User: What surface does this minibinder cover on its target, a ribosomal protein S18 acetylase RimI-like enzyme from Spelaeicoccus albus?

Target sequence: MNGLRDIGQVRKQSAVFNIRGASRSDLTGLLEVQRQAGRSTSSRFCDAISQSISDPSLRFVVAKSDDVLVGWAKTKHFEDPDKAAPAGHYLMGVTVAPNFRRMGVASALVKTRLDWIRQRDNLAYYFTNVSNEASIALHRNPDFYEFARGPQFRSIPFDGEHGILSCANLR

Starting binder: MLEDMSYEELIEYFKEHFPAFAEAGEAAYRARLAGSIEEAKEILDEAYDAYNQGVEFDPDDPDEREFYQIIRLLRAS

Backbone model:
Amino acid sequence: MNGLRDIGQVRKQSAVFNIRGASRSDLTGLLEVQRQAGRSTSSRFCDAISQSISDPSLRFVVAKSDDVLVGWAKTKHFEDPDKAAPAGHYLMGVTVAPNFRRMGVASALVKTRLDWIRQRDNLAYYFTNVSNEASIALHRNPDFYEFARGPQFRSIPFDGEHGILSCANLR
Amino acid sequence: MLEDMSYEELIEYFKEHFPAFAEAGEAAYRARLAGSIEEAKEILDEAYDAYNQGVEFDPDDPDEREFYQIIRLLRAS
């Protein structure tokens, strides 16, 4: 416990879920996670997520607790740079059911995807709004650092200079 | 098309397409009608933060783009 918080609390919460590759049979559970999180369950979302599950060029994972989906995450690979956004592997999409937040699910989803990317690349990226303190905190461990700031990354606009593109060295 | 909508039309579109945020949309609308422009913006910023709690942007999610665009348009009005 030295300078750290009680490890027992964190370990106990972390031990309640498993992560695996997503399959098309997970779609209903994914939509329920979206509904619980107040995020989209539209037909457009369903189509996009179904294509991503079937795409071998990316990693799509789900987190389960006692056969219930409690979170999901995916990657995206870009062959070409787009202005300030480098070519490479990105963390793109993570959602955790509100009742399972602060239990290590999101962090495990980040780690699982980074482990997959590490086998293929030396760097990983993500971007978010500077005001998204929860996303920034989530990616602080592993050690993401600010790579660039700007009004747009990969066609996602941000107010003024409020988009942050971050990078992690996987070696 | 969203850019052509009035504040009221945007609020109704927002409540319809993002029902988990219907109360926030109504509250922002009422604050706007009362002339409390900064309060309306604060309500919208809180909704945006709640929608994006602990998440990464996904340019392949068209609903995420639309949520952001609605918030931006309402804040600019």

Expert: It covers a group of strands and the loops and helices around them. The target offers basic side chains there, including R39, R44, K74, K76 and R113, alongside hydrophobic ones such as M92, F127, I156 and F158. The binder faces them mainly with its third and fourth helices and the acidic loop between. All the structures and outcomes here are computed predictions, with nothing measured.

User: Round 1 puts D63Y, E66W and R72T into the binder's fourth helix. What happens?

Expert: The variant is predicted to bind worse. In the parent sequence, D63 and E66 form salt bridges with the target's R44, D63 also hydrogen-bonds to the target's S40 and S42, and R72 only grazes its D159. Swapping those acids for bulky rings is a plausible cause, but the variant cannot be placed reliably and no edit is isolated.

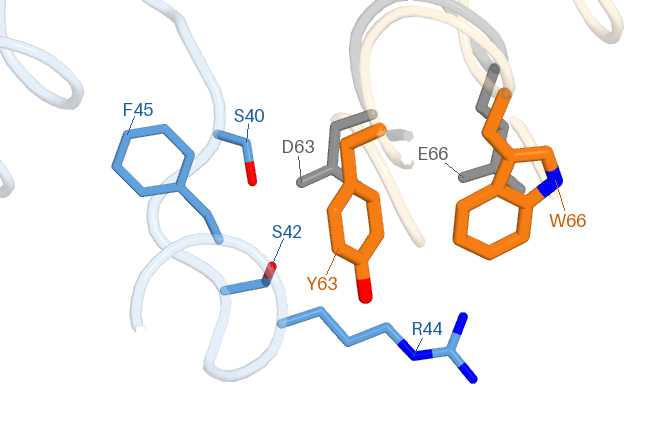
D63Y and E66W near the target's S40, S42 and R44, with old side chains gray, new ones orange and target residues blue. Each close-up shows one of several predicted models, with close polar atoms joined by dashes; a bond that most other predictions lack is treated as absent in the text.

User: What about E56G with D58Y, in the loop?

Expert: Predicted binding is about the same, so the parent sequence stays. Glycine gives up E56's salt bridge to the target's R113 and its hydrogen bonds to H139 and the M92 and G93 backbone. Y58 trades a salt bridge with the target's K74 for packing against F45, I49, W72 and their neighbors. The pose shifts, and the new contacts may offset the losses.

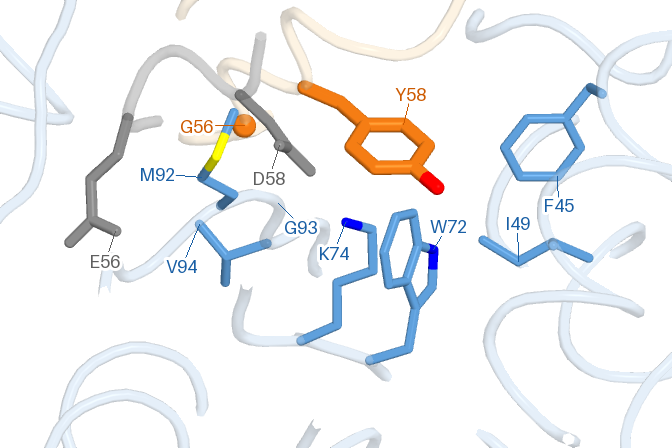
E56G and D58Y near the target's F45, W72, K74 and M92, with the old binder laid onto the new pose.

User: And P59Q with R75Q?

Expert: The pair is computed to be neutral. The binder's P59 rests against the target's M92 and I156, whereas glutamine lies against F78, M92 and R154 and hydrogen-bonds to the R154 backbone, apparently an even trade. Binder position 75 makes no lasting contact either way.

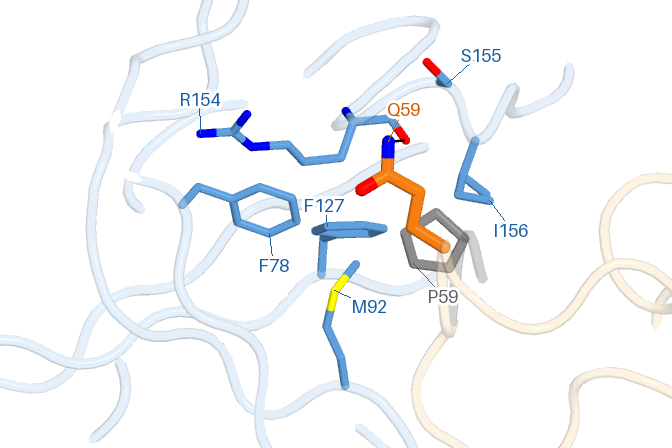
P59Q beside the target's F78, M92, R154 and I156.

User: How does Y68K fare in round 4?

Expert: It leaves predicted binding essentially unchanged. The tyrosine lies against the target's P157 and hydrogen-bonds to the D159 backbone, while lysine merely brushes N129. Those tyrosine contacts therefore seem dispensable.

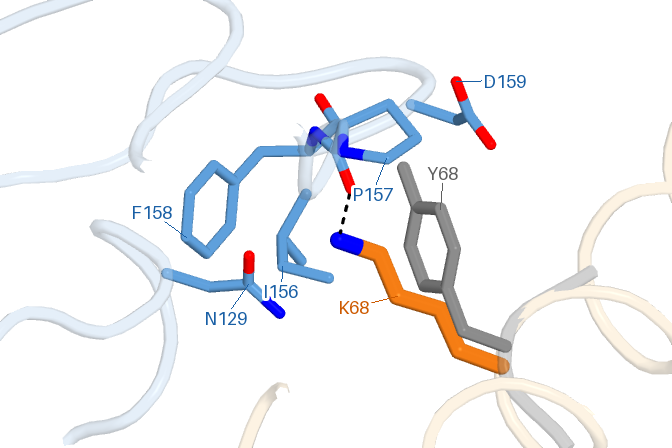
Y68K with the target's N129, P157 and D159.

User: What do Y51E and D60W do together?

Expert: They are computed to be unfavorable. The binder's Y51 leans on the target's R39 and bonds to it through the backbone, and D60 pairs with the target's K76. Losing the ring at one site or the charge at the other could be responsible, but there is no trustworthy pose to consult.

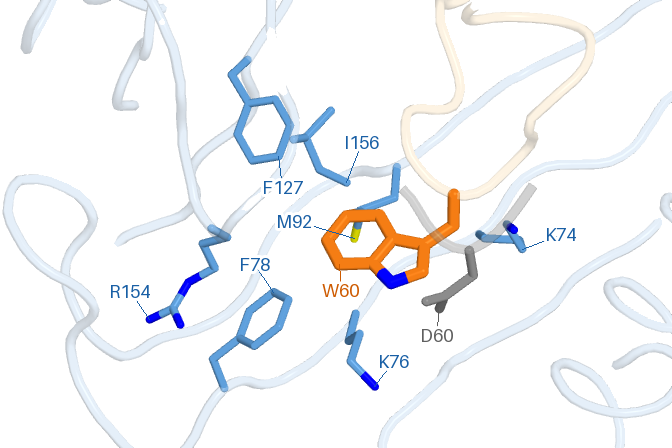
D60W near the target's K74, K76, F78 and M92.

User: Round 6 lengthens two acids, with D60E and D63E. What is the result?

Expert: There is no appreciable change in predicted binding. In a shifted pose, the binder's E60 reaches the target's K74 as well as K76. E63 keeps a hydrogen bond to the target's S40 but loses S42 and the R44 salt bridge, so gain and loss may cancel.

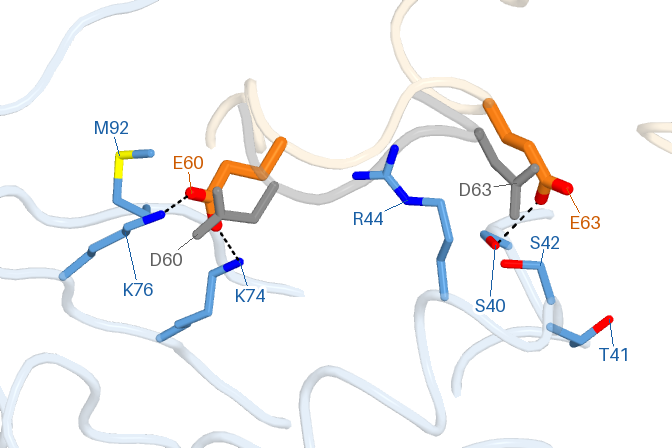
D60E and D63E among the target's S40, S42, R44, K74 and K76.

User: What about R65N, in the fourth helix?

Expert: This edit is computed to be neutral. Both side chains only skim the target's loop around I156. The binder's F57 gains a backbone hydrogen bond with the target's F127, without evident benefit.

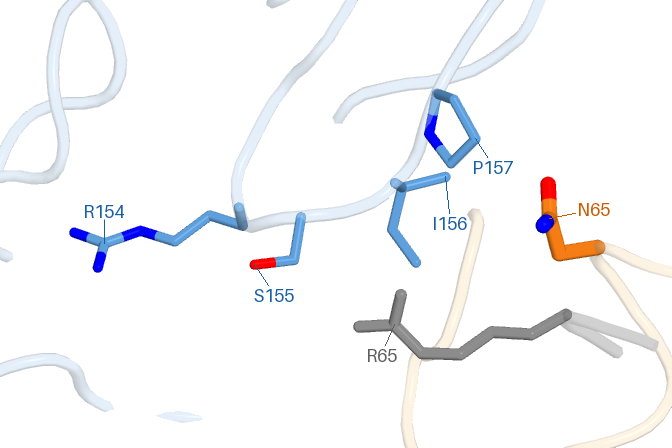
R65N beside the target's R154, S155, I156 and P157.

User: And G54A, in the loop?

Expert: The variant is predicted to bind about as well as the parent sequence. Glycine sits loosely near the target's V94 and S135, and alanine just grazes R39. The methyl group seems to fit without adding much.

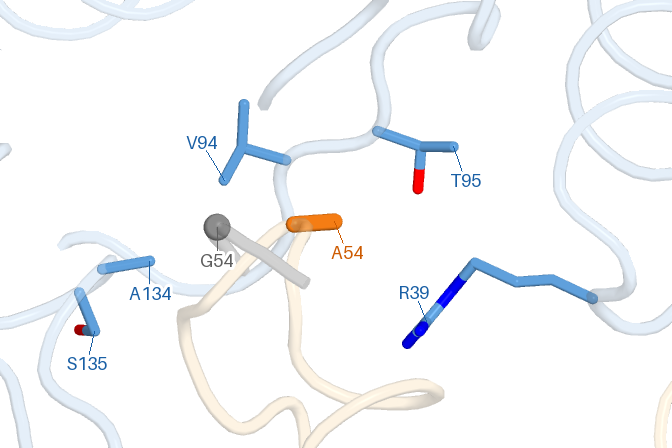
G54A near the target's R39, V94 and S135.

User: What does A20P do in round 9?

Expert: Its computed effect is negligible. Proline, like alanine, rests against the target's G38 from a binder loop. A salt bridge appears between the binder's R75 and the target's D159, but the edit is not carried forward.

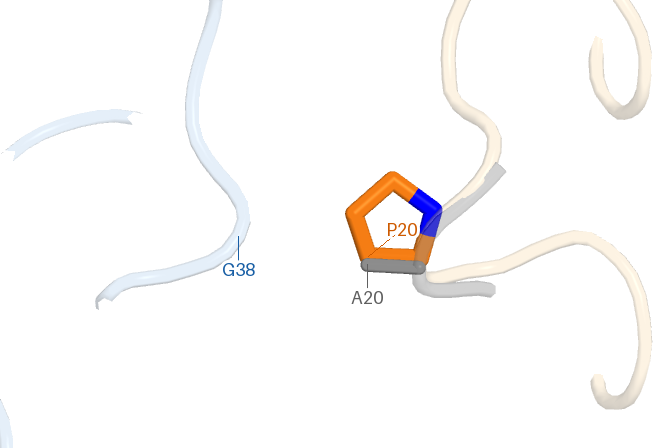
A20P next to the target's G38.

User: How do E56Y and E66Y fare?

Expert: With both tyrosines, the design is predicted to bind worse. The edits remove the acids that pair with the target's R113 and R44, and no dependable pose emerges. Since glycine at binder position 56 is tolerated alongside D58Y, bulk at 56 or the change at 66 may matter more than losing E56 itself.

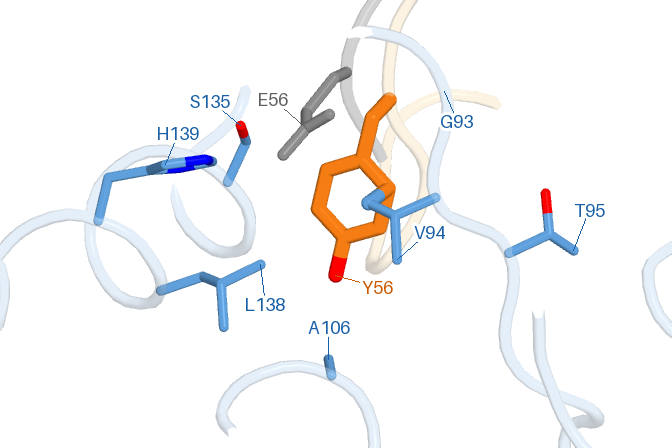
E56Y near the target's G93, V94, L138 and H139.

User: What about A20L?

Expert: Predicted binding again holds level. Leucine meets the same target residue, G38, as alanine and proline, suggesting that extra size finds nothing more to grip.

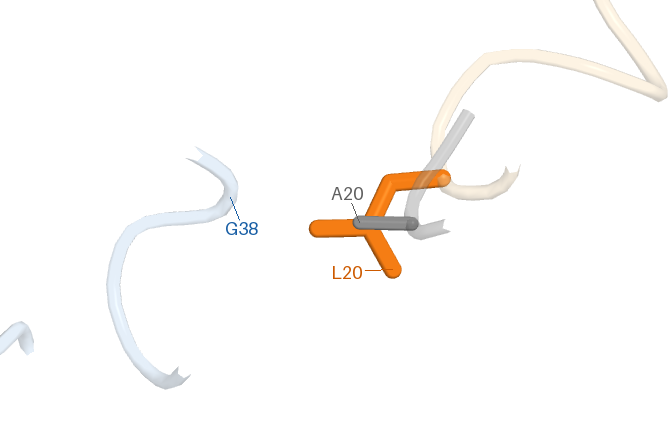
A20L next to the target's G38.

User: Round 12 combines Y48R and Y68F. What follows?

Expert: The combination is computed to be neutral. The binder's Y48, in the third helix, has only a glancing contact with the target's N129, and arginine has nothing steady. F68 loses the tyrosine's contacts with the target's P157 and D159, which agrees with Y68K in suggesting that they contribute little.

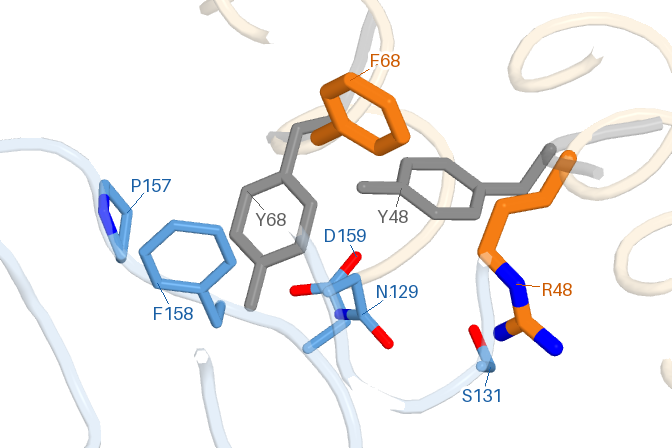
Y48R and Y68F with the target's N129, S131, P157 and D159.

User: And G54Y, E56Q and E66W together?

Expert: That set is computed to be unfavorable, and its placement is uncertain. It puts a ring where glycine lies near the target's V94 and S135, and removes the charges facing the target's R113 and R44. An aromatic at binder position 66 is common to this round and rounds 1 and 10, which makes it a suspect, though it never appears alone.

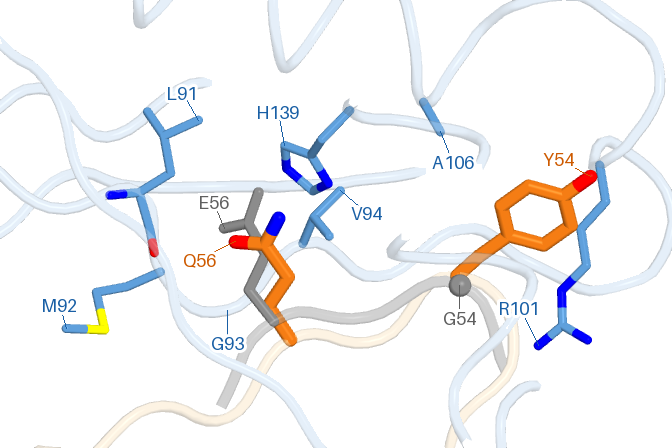
G54Y and E56Q near the target's G93, V94, R101 and H139.

User: What comes of F21Y, F57D and E66D?

Expert: This variant is predicted to bind far better, and it becomes the parent sequence. The binder's D57 still lies against the target's F127, I156 and F158, and makes a backbone-to-backbone hydrogen bond with F127. D66 preserves the salt bridge to the target's R44, Y21 grazes G38 as the phenylalanine does, and Y48 settles against the target's N129.

A smaller residue at 57 may let the loop sit closer to the strand. However, the same backbone bond appears with R65N to no advantage, so the contacts do not fully explain the gain, and no single edit can take the credit.

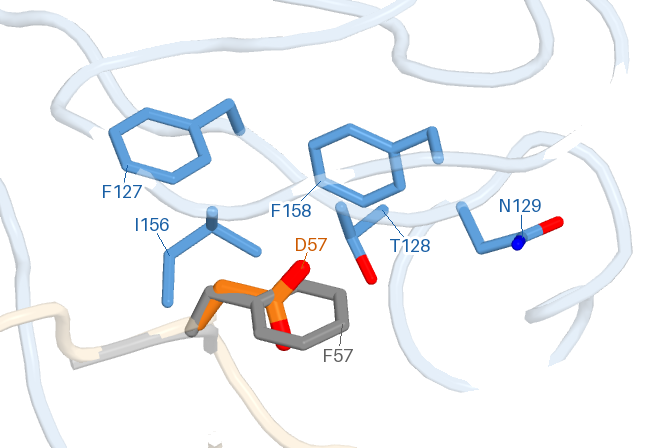
F57D among the target's F127, T128, I156 and F158.

User: Round 15 adds Y48T, E56V and P59Q to that sequence. How does it go?

Expert: It is computed to be strongly unfavorable, with no reliable pose. In the parent sequence, Y48 hydrogen-bonds to the target's N129, E56 bonds to its R113, H139 and strand backbone, and P59 nestles against its M92, F127, R154 and I156. Valine cannot supply glutamate's polar bonds, making it a likely contributor. P59Q is tolerated in round 3, though in a different background.

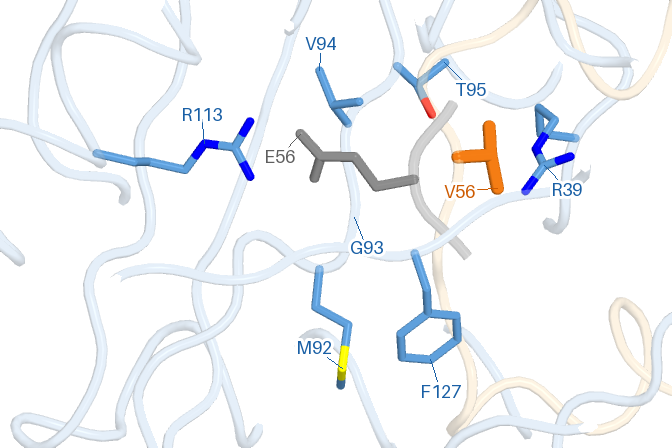
E56V near the target's M92, G93, V94 and R113, with the variant laid onto the earlier design's pose.

User: What about V55S alone?

Expert: It is computed to be favorable and is carried forward. Serine keeps valine's backbone hydrogen bond to the target's S135, while also touching V94 and hydrogen-bonding to its backbone. The binder's Q53 gains bonds to the target's S131 and A134 backbone, although some contacts lapse, including the salt bridge from E64 to the target's R39. A small hydroxyl side chain probably suits the exposed backbone here better than a branched hydrocarbon.

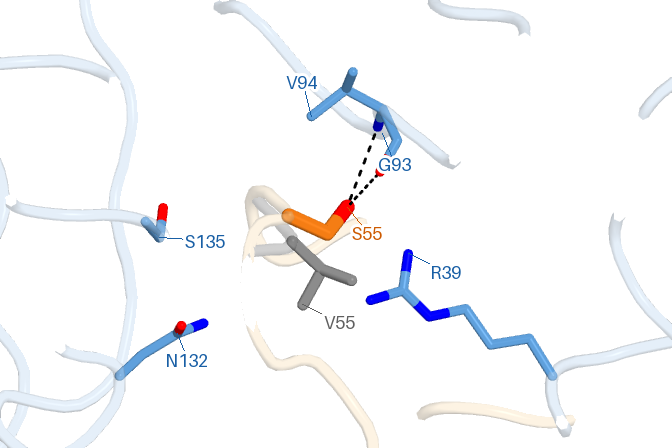
V55S with the target's G93, V94, N132 and S135.

User: And D57E with D60F?

Expert: Far worse binding is predicted, so the parent sequence stays. E57 keeps the backbone bond with the target's F127 but loses the hydrogen bond that D57 now makes to T128. F60 lies against the target's K76, F78 and M92 but forfeits the K76 salt bridge, and the binder's Q53 loses its new contacts. Either edit could be responsible, though D60W also belongs to an unfavorable pair, hinting that position 60 prefers an acid to a ring.

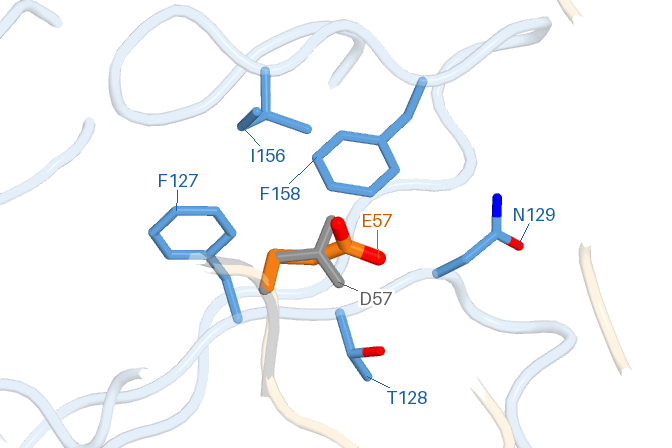
D57E among the target's F127, T128, I156 and F158.

User: What do H17L and N52S do?

Expert: The design is predicted to bind better, and both edits are kept. In the first helix, H17 has no steady contact, while leucine lightly touches the target's S42 and R44. S52 retains asparagine's backbone hydrogen bond to the target's N132. The binder's Y48 regains its packing against N129 as Q53's contacts disappear. These small changes do not clearly account for the gain.

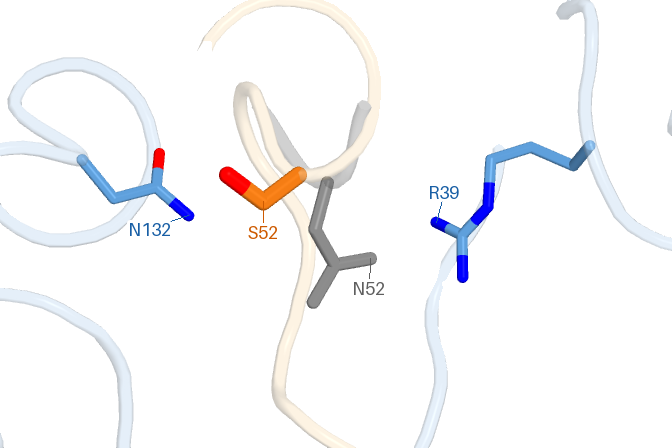
N52S with the target's R39 and N132.

User: Which design comes out best overall?

Expert: The one from round 18, carrying H17L, F21Y, N52S, V55S, F57D and E66D. It is predicted to bind far better than the start, with a confidently modelled interface.

Final binder: MLEDMSYEELIEYFKELFPAYAEAGEAAYRARLAGSIEEAKEILDEAYDAYSQGSEDDPDDPDERDFYQIIRLLRAS

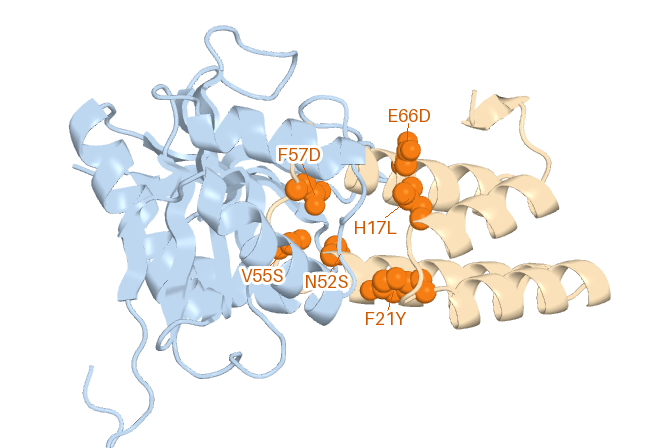
The final complex, with the target pale blue, the binder pale orange and side chains that differ from the start as orange spheres.

User: So what does this target want from a binder?

Expert: The predictions favor an acidic loop and helix matched to its basic side chains. The binder's E56 pairs with the target's R113, D58 with K74, D60 with K76, E64 with R39, and D63 and D66 with R44. Within the loop, they favor serine at 55, the one gain traced to a single edit, and aspartate at 57 against the target's F127, with P59 supplying hydrophobic contact to M92 and I156. Binder positions 20, 65 and 68 look permissive in the starting background.

They disfavor aromatic replacements for the acids at 60 and 66, and possibly at 63, as well as tyrosine, glutamine or valine at 56 and glutamate at 57. Each of those warnings rests on combined edits, and the tolerated E56G and D58Y pair suggests that new packing can sometimes stand in for lost charges.